Designing a minibinder for a predicted mannose-6-phosphate isomerase

The target is a predicted mannose-6-phosphate isomerase from Bacillota.

Target sequence: MKLIRKDQAIHVDKTNGTKVDYYLLNDAEIHYNKINPRTLQEWHRHHRISENIFILKGKLVYRYLDEANKEQSLKLKQGDLLSVDKDIHTFENQTDEVVEFIVFRYLPSYKNQSEMIKNDKEIIER

Starting binder sequence: MSAYEELKEEFKKEFPEAYEEFKKKAKEKVEKLKKEGKKNPKEKVMRPFRNPRTLRSFLRYVKSNKLDAEEIVKIGMRLIEEGMS

The two are predicted to dock like this:
Amino acid sequence: MKLIRKDQAIHVDKTNGTKVDYYLLNDAEIHYNKINPRTLQEWHRHHRISENIFILKGKLVYRYLDEANKEQSLKLKQGDLLSVDKDIHTFENQTDEVVEFIVFRYLPSYKNQSEMIKNDKEIIER
Amino acid sequence: MSAYEELKEEFKKEFPEAYEEFKKKAKEKVEKLKKEGKKNPKEKVMRPFRNPRTLRSFLRYVKSNKLDAEEIVKIGMRLIEEGMS
């Protein structure tokens, strides 16, 4: 069992107006993000990782370049999950409140893992 | 003494090998940013560690996971990169 207390996560205040707590695991990273009002992150892309964004509070805009290299946007709200792969993209808080979201990052090793995950549970009667 | 200076001295005292190698790599990063024409390259590299919460959380992470010197330096350099975003 591994417990990472909030004060044991690595904290960074980024210059772009994002505050991040990094929870580093062996197989994945979980990042707790707070992004300030009226903030645009840097444009970037990922080559191999699976990046999944879960909105905890507020409204966040996902901006990306489509296959024709044209800018598109998608609005995300509380409870939404966006799975990001190889698109050139950024996130923007276009609101006057802080947006909070969790990022899950990992390197995929298998496809269609849902059945394996579901079948791996053993119930222990006590 | 400031919270930053206390934490820096703790890093140096408890992890001297990692501290010296981290300093070397941080200096190399500063020189790279100078060649790229970036403004205030030393400040940019050291910016995340000016926040005592960042340095404190880094040292707690290092101790709780019993990282070796090479691992400590890798995480420290990652914090530099994340702080420049």

All structures and binding effects described here are computed predictions rather than experimental measurements.

Problem: Is the binder variant with Arg47 to Tyr and Asn51 to Lys a weaker or stronger partner for the target?

Solution: Apparently neither: predicted binding is about the same, so the starting design stays. In helix 3, Arg47 hydrogen-bonds to the backbone of target Asp13 and rests against Thr15, whereas tyrosine lies against target Lys14 and Thr15 without that bond. In the following loop, Lys51 only grazes target Asp13, to which asparagine donated a hydrogen bond. Binder Ser85 also loses a backbone bond to target Thr15. The new packing may offset these polar losses.

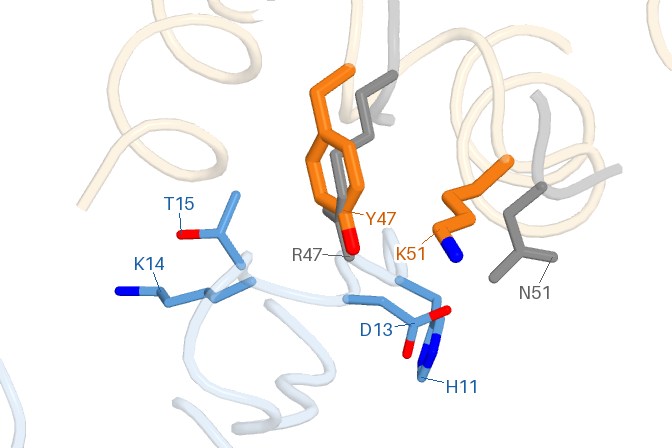
Arg47 to Tyr and Asn51 to Lys, with old side chains in gray, new ones in orange, and target His11, Asp13, Lys14 and Thr15 in blue. Throughout, dashed lines are the polar contacts of just the one model drawn; the discussion ignores those that don't recur across predictions.

Problem: Would a variant with Arg47 to Leu, Arg60 to Glu, Arg78 to Gln and Glu82 to Met bind less well than the starting design?

Solution: Yes, far less well in the prediction, which cannot place it reliably on the target. Binder Arg60, Arg78 and Glu82 originally form salt bridges with target Asp7, Glu29 and Lys14, respectively. Removing these pairings and putting an acid near target Asp7 is a plausible cause.

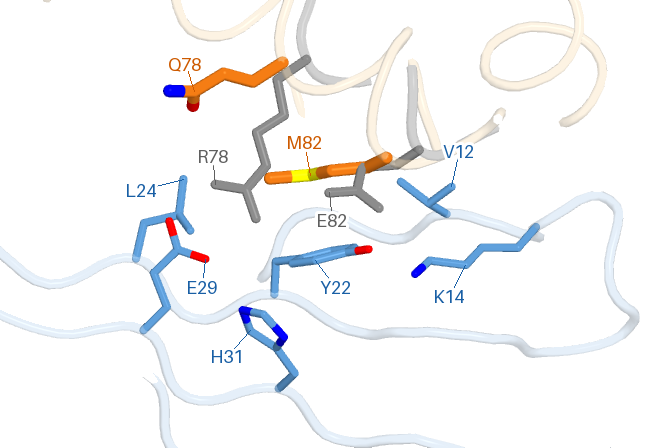
Glu82 to Met and Arg78 to Gln, near target Lys14, Tyr22 and Glu29.

Problem: Does combining Arg47 to Tyr, Asn65 to Ile, Arg78 to Val and Leu79 to Met weaken the interaction?

Solution: Yes, the modelled interaction weakens greatly, and the bound arrangement is uncertain. Isoleucine cannot reproduce Asn65's hydrogen bond to target Lys2, nor valine Arg78's salt bridge to target Glu29. Methionine also replaces a leucine that sat against target Ile10. Any of these could contribute.

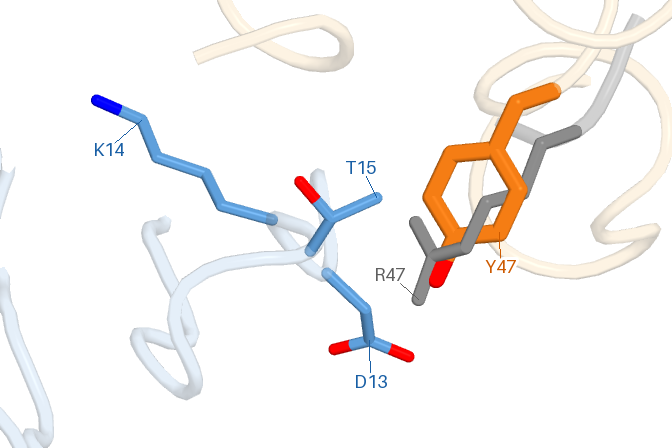
Arg47 to Tyr beside target Asp13, Lys14 and Thr15.

Problem: Is Val45 to Ala with Ile75 to Leu a gain or a loss for binding?

Solution: Seemingly a wash in the prediction, so neither substitution is kept. Position 45, in helix 3, has no lasting contact with the target either way. In helix 5, Ile75 skims target Ile10 and Leu24, while leucine settles against Ile10. Meanwhile, the binder's backbone gains hydrogen bonding to target Thr15 at Gly83 and loses some at Ser85.

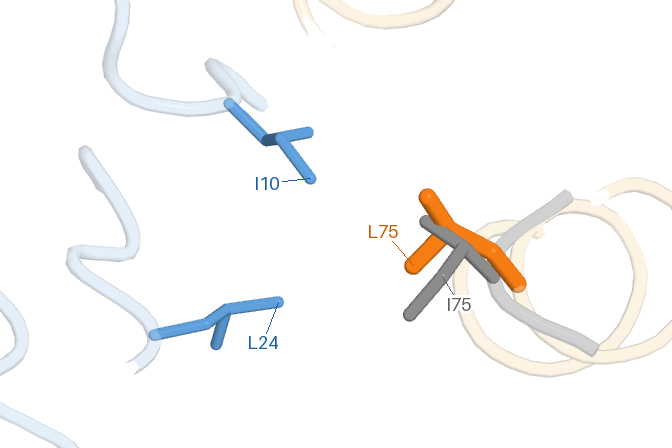
Ile75 to Leu beside target Ile10 and Leu24.

Problem: Is the variant with Arg78 to His and Gly83 to Trp a weaker or stronger partner?

Solution: Much weaker, the prediction suggests, with no dependable bound structure. Histidine is shorter than arginine and mostly neutral, making it a poor salt-bridge partner for target Glu29. Binder Gly83, late in helix 5, lies close to target Val12, Lys14 and Thr15, where tryptophan may not fit.

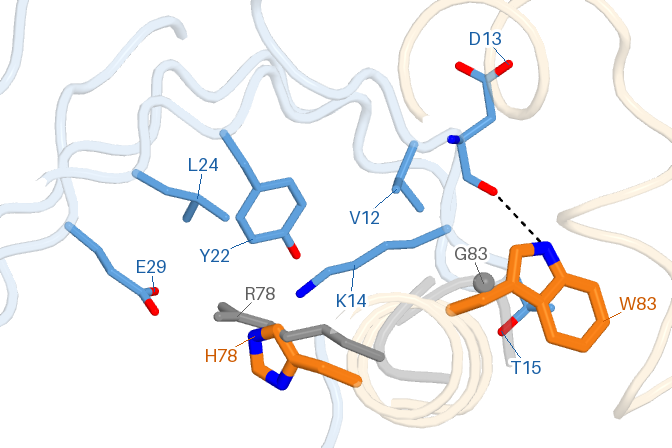
Gly83 to Trp and Arg78 to His, with target Val12, Lys14, Thr15 and Glu29.

Problem: Would a variant with Ser57 to Trp and Ser85 to Tyr bind less well than the starting design?

Solution: Yes, it is predicted to bind far less well, and its position is unresolved. Ser57, in binder helix 4, nestles against target Ile10 and hydrogen-bonds to the backbone of His11, so a large ring could push the partners apart. The binder's terminal Ser85 holds target Thr15 and Asn16 through its backbone, making its side chain the less obvious suspect.

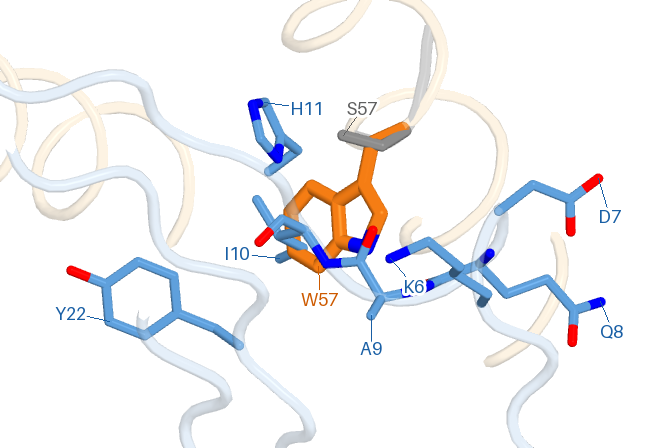
Ser57 to Trp overlaid on the earlier design's pose, near target Ile10 and His11.

Problem: Does Arg47 to Asp with Met84 to Trp weaken the interaction?

Solution: Yes, the computed interaction weakens, and no trustworthy placement emerges. Aspartate would put a negative charge near target Asp13, whose backbone accepted a hydrogen bond from the arginine. Tryptophan adds bulk where binder Met84 only brushed target Thr15. Repulsion, crowding or both could be responsible.

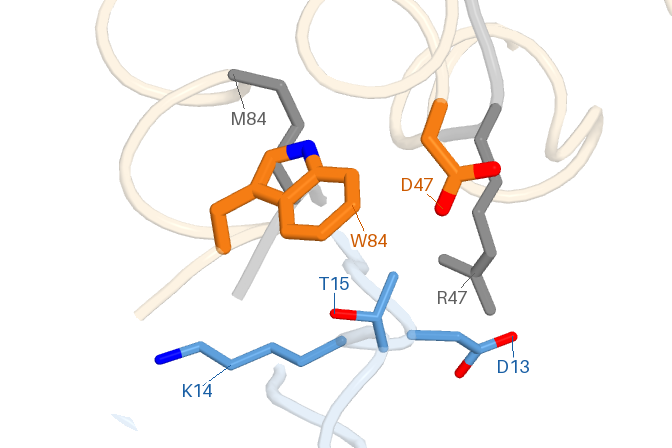
Arg47 to Asp and Met84 to Trp, with target Asp13, Lys14 and Thr15.

Problem: Taken together, are Arg47 to Leu, Tyr61 to Thr, Ser64 to Asp and Glu82 to Ser a gain or a loss?

Solution: Seemingly a large loss in predicted binding, with the bound geometry left unclear. Tyr61, in binder helix 4, covers target Ile10 and Leu24, and binder Glu82 reaches target Lys14 and Tyr22. Their replacements are probably too short for those jobs. Leucine also cannot supply Arg47's hydrogen bond, while Ser64 had only a glancing contact with target Gln8 to lose.

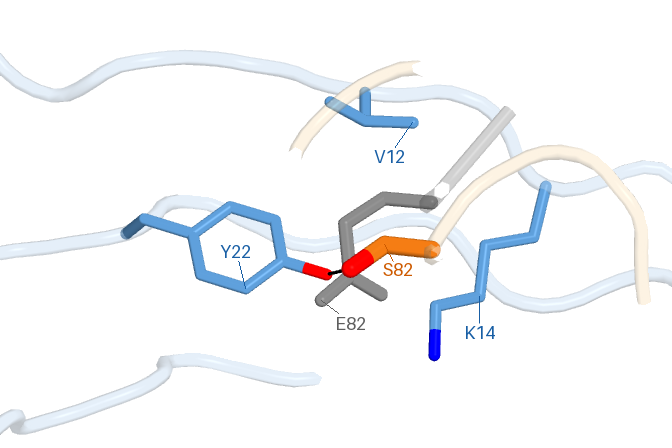
Glu82 to Ser near target Val12, Lys14 and Tyr22.

Problem: Is the variant with Arg78 to Tyr and Gly83 to Ala a weaker or stronger partner?

Solution: Stronger, it appears from the prediction, and it becomes the best design so far. Tyr78 replaces the salt bridge to target Glu29 with a hydrogen bond and close packing. The backbone of Ala83 bonds to both the backbone and side chain of target Thr15. Alanine favors helices more than glycine does and may steady this end of helix 5, though either substitution could be behind the gain.

Elsewhere, binder Glu82 gains a salt bridge to target Arg105, and binder Arg53 no longer sits near the like charge of target Lys6. In exchange, Arg47 loses its packing with target Thr15, and Arg60 its salt bridge with target Asp7.

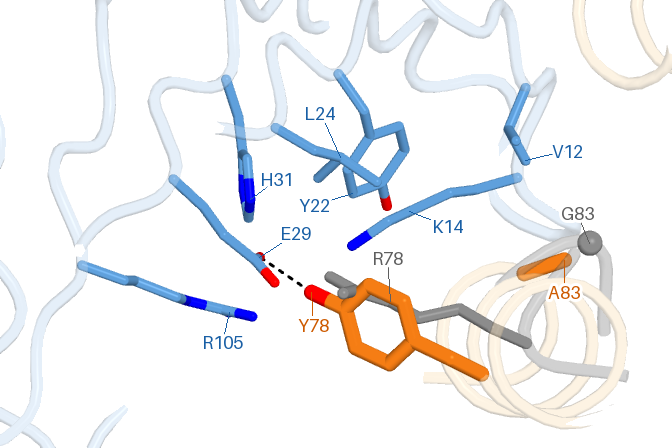
Arg78 to Tyr and Gly83 to Ala, with target Val12, Lys14, Glu29 and Arg105.

Problem: Would a variant with Arg47 to Lys and Leu79 to Phe bind less well than the best design so far?

Solution: Yes, it is expected to bind less well. Lys47 loses the hydrogen bond to target Asp13. Phe79 keeps leucine's contacts with target Ile10, Val12 and Tyr22 and adds Leu24, but more contact need not mean a better fit. Binder Arg53 also returns near target Lys6, although Arg60 recovers its salt bridge to target Asp7.

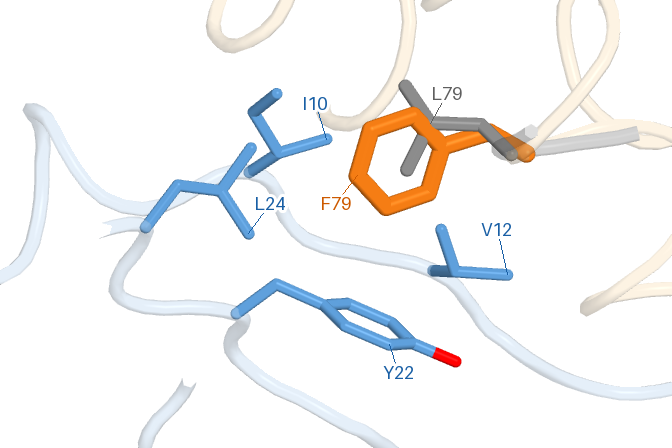
Leu79 to Phe among target Ile10, Val12, Tyr22 and Leu24.

Problem: Does Arg47 to Tyr with Lys74 to Glu weaken the interaction?

Solution: No, the predicted interaction tightens, and both substitutions are carried forward. Tyr47 again trades the bond to target Asp13 for a ring lying against Lys14 and Thr15. Position 74 has no regular target partner before or after. Binder Tyr78 gains a hydrogen bond to target Arg105, and Arg60 leans against target Gln8. Tyr47 brought no net gain when paired with Lys51, so its value may depend on context, or Glu74 may help indirectly.

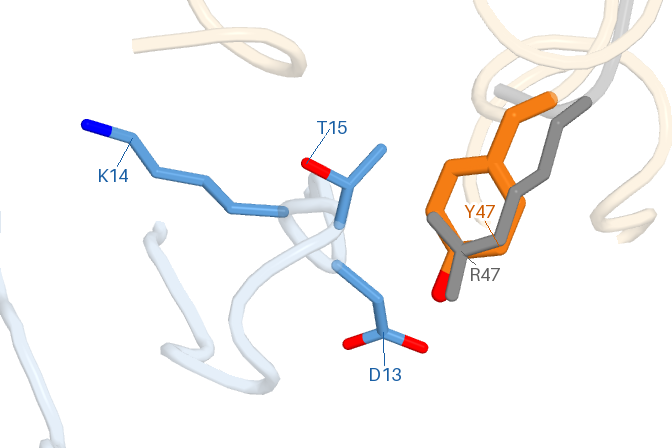
Arg47 to Tyr, with target Asp13, Lys14 and Thr15.

Problem: Is Tyr47 to Arg with Ser57 to Arg a gain or a loss for binding?

Solution: Seemingly a loss, as computed. Arg47 regains its bond to target Asp13 but gives up packing with Lys14. Arg57 spreads along the target, bonding to the backbones of Lys6 and Ala9 and forming a salt bridge with Asp21, and binder Arg60 pairs with target Asp7 again. However, serine's bond to target His11 disappears, as do the contacts of binder Tyr61, Tyr78 and Leu79 with target Leu24, Arg105 and Tyr22, respectively. The long side chain may disturb the wider fit.

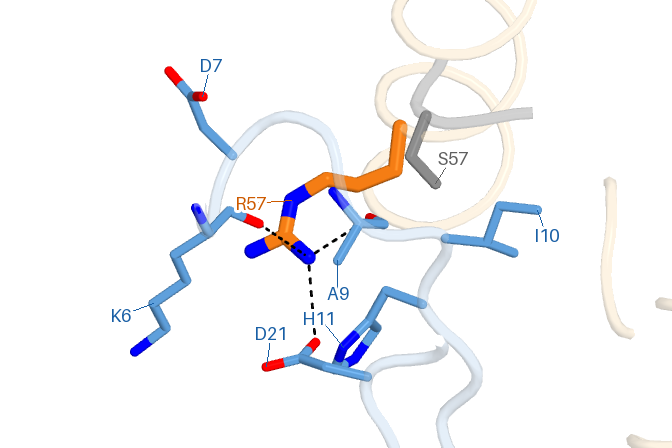
Ser57 to Arg near target Lys6, Ala9, His11 and Asp21.

Problem: Is the variant with Lys8 to Glu, Tyr19 to Phe, Lys44 to Leu and Ile75 to Leu a weaker or stronger partner?

Solution: Stronger, by prediction, and all four join the best design so far. Binder positions 8 and 19, in helices 1 and 2, make no sustained target contact, and Leu44 newly grazes target Thr15. Position 75 shifts its packing from target Leu24 to Ile10. That suits a hydrophobic patch, but Leu75 also appeared in an earlier neutral variant, so the contacts do not clearly explain the gain.

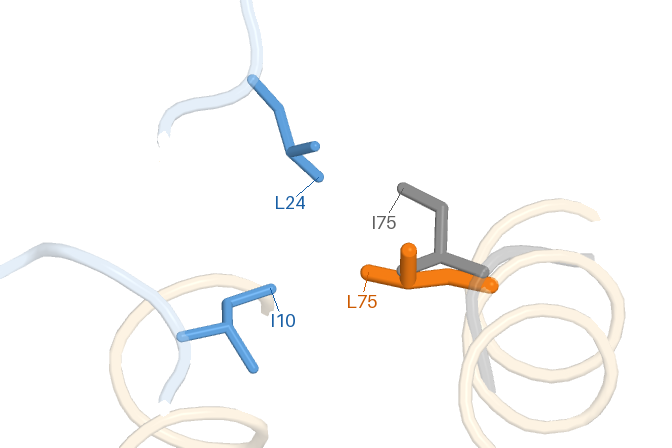
Ile75 to Leu, with target Ile10 and Leu24.

Problem: Would a variant with Tyr61 to Gly and Ala83 to Ile bind less well than the best design so far?

Solution: Yes, far less well in the prediction, which finds no convincing way to seat it. Glycine removes the ring covering target Ile10 and Leu24 and may loosen helix 4. Branched isoleucine may also crowd the spot where the binder's backbone meets target Thr15.

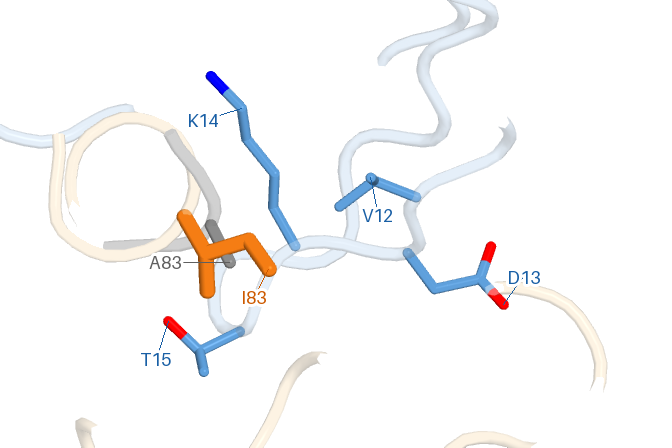
Ala83 to Ile beside target Val12, Asp13, Lys14 and Thr15.

Problem: Does Phe58 to Tyr with Arg60 to Ser weaken the interaction?

Solution: No, the modelled interaction is essentially unaffected, and the best design so far stays. Either ring at binder position 58 only skims target Ile10. Ser60 gives up arginine's hydrogen bond to the backbone of target Asp7, which suggests that this bond contributes little.

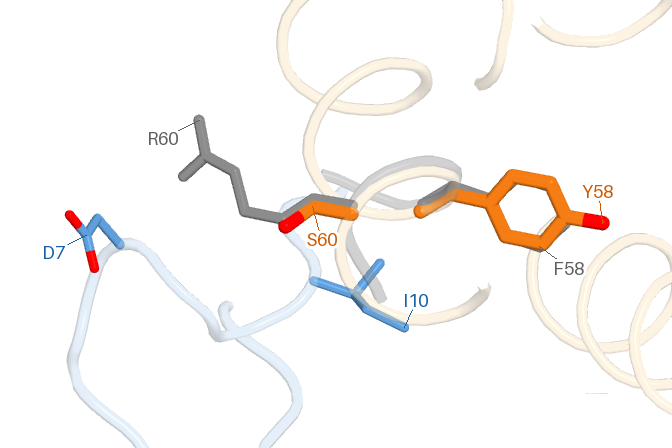
Arg60 to Ser and Phe58 to Tyr, near target Asp7 and Ile10.

Problem: Are Arg53 to Leu, Ser57 to Thr, Glu82 to Leu and Ser85 to Tyr together a gain or a loss?

Solution: Seemingly a heavy loss in computed binding. Leu53 still touches target His11 but loses the salt bridge to Asp21. Leu82 still touches target Tyr22 but loses both the hydrogen bond to it and the salt bridge to Arg105. Thr57 preserves serine's contacts, and binder position 85 remains marginal. Since the packing survives, the missing polar partnerships are the likeliest cause, despite the removal of a like charge near target Lys6.

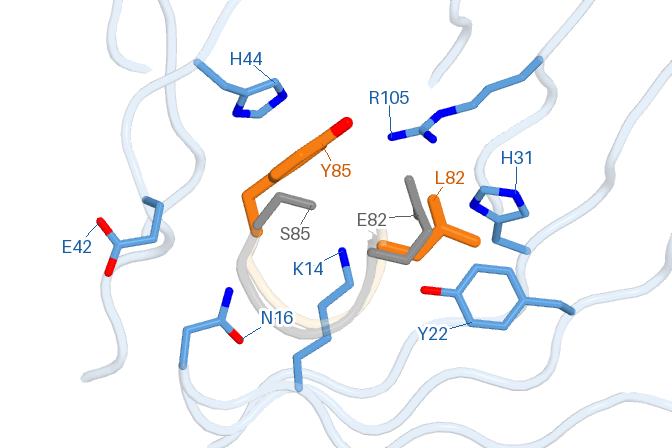
Glu82 to Leu and Ser85 to Tyr, with target Lys14, Tyr22, Glu42 and Arg105.

Problem: Is the variant with Glu21 to Ile and Ala83 to Gly a weaker or stronger partner?

Solution: Far weaker, the prediction indicates. Binder position 21, in helix 2, has no persistent target contact in either form. Gly83 keeps the bond to the backbone of target Thr15 but loses the one to its side chain, while binder Ser85 gains a bond to target Lys14. A more flexible helix end could matter, as could Ile21's effect on the binder itself; the contacts alone do not explain so large a drop.

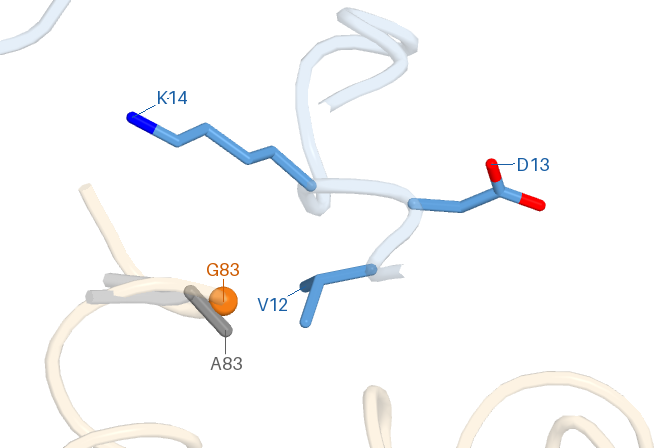
Ala83 to Gly beside target Val12, Asp13 and Lys14.

Problem: Would a variant with Lys32 to Glu and Pro48 to Ala bind less well than the best design so far?

Solution: No, it is predicted to bind better, and both substitutions are kept. Binder position 32 does not engage the target, and Ala48 loses proline's faint contact with target Val12, so the contacts offer no explanation. Removing a proline may regularize helix 3, or the charge reversal in helix 2 may help indirectly.

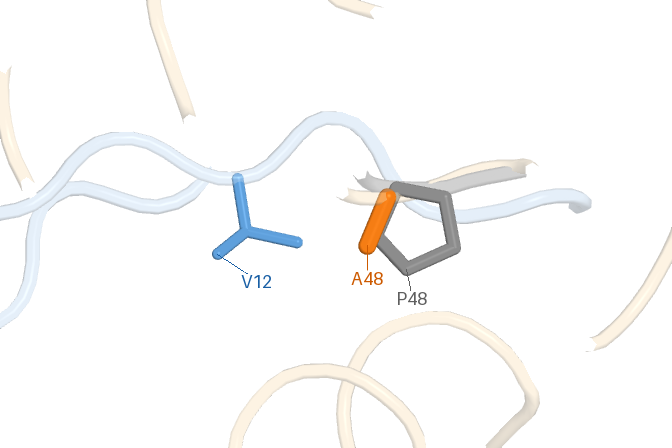
Pro48 to Ala near target Val12.

Problem: Does Tyr61 to Val with Ala83 to Trp weaken the interaction?

Solution: Yes, the predicted interaction weakens sharply, leaving no reliable picture of the complex. Valine is hydrophobic but probably too short to span target Ile10 and Leu24 as tyrosine does. Tryptophan may keep the binder's backbone from reaching target Thr15. The two effects cannot be separated here.

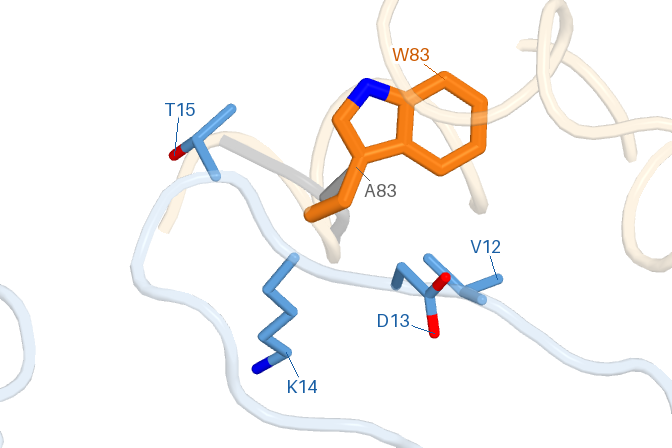
Ala83 to Trp overlaid on the earlier design's pose, with target Val12, Asp13, Lys14 and Thr15.

The best design overall carries Lys8 to Glu, Tyr19 to Phe, Lys32 to Glu, Lys44 to Leu, Arg47 to Tyr, Pro48 to Ala, Lys74 to Glu, Ile75 to Leu, Arg78 to Tyr and Gly83 to Ala. It is predicted to bind far better than the starting design, with a confidently modelled interface.

Final binder sequence: MSAYEELEEEFKKEFPEAFEEFKKKAKEKVEELKKEGKKNPKELVMYAFRNPRTLRSFLRYVKSNKLDAEEIVELGMYLIEEAMS

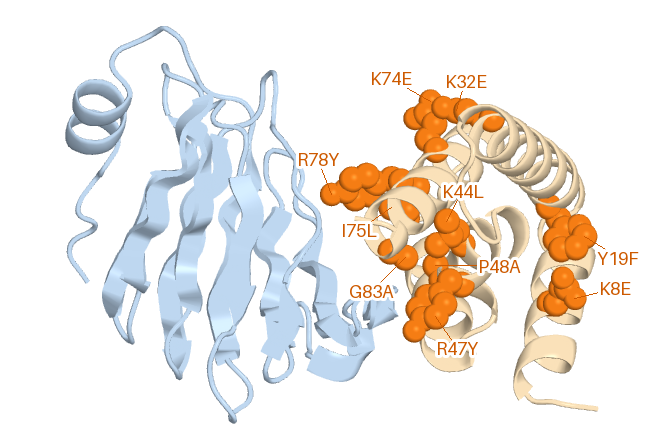
The final complex, with the target in pale blue, the binder in pale orange, and side chains that differ from the start as orange spheres.

For this target, the predictions favor hydrophobic cover over its strand residues Ile10, Val12 and Leu24, supplied by the binder's aromatic Tyr61 and medium-sized Leu75 and Leu79. Alongside, they favor small residues that allow a close approach. Binder Thr54 and Ser57 hydrogen-bond to the backbone of target His11, Asn51 bonds to target Asp13, and the backbone of Ala83 meets target Thr15.

Around that center, they favor matched charges and tyrosine rings. Binder Arg53 pairs with target Asp21, and Glu82 with target Arg105 and Tyr22. Binder Tyr78 bonds to target Glu29 and Arg105, while Tyr47 lies against target Lys14 and Thr15. Binder Arg60 appears dispensable.

The predictions argue against bulky residues at binder positions 57 and 83, a return to glycine at 83, a smaller side chain at 61, and removing the charges at 53 and 82. Because every variant combines substitutions, these preferences are inferences from the pattern across variants.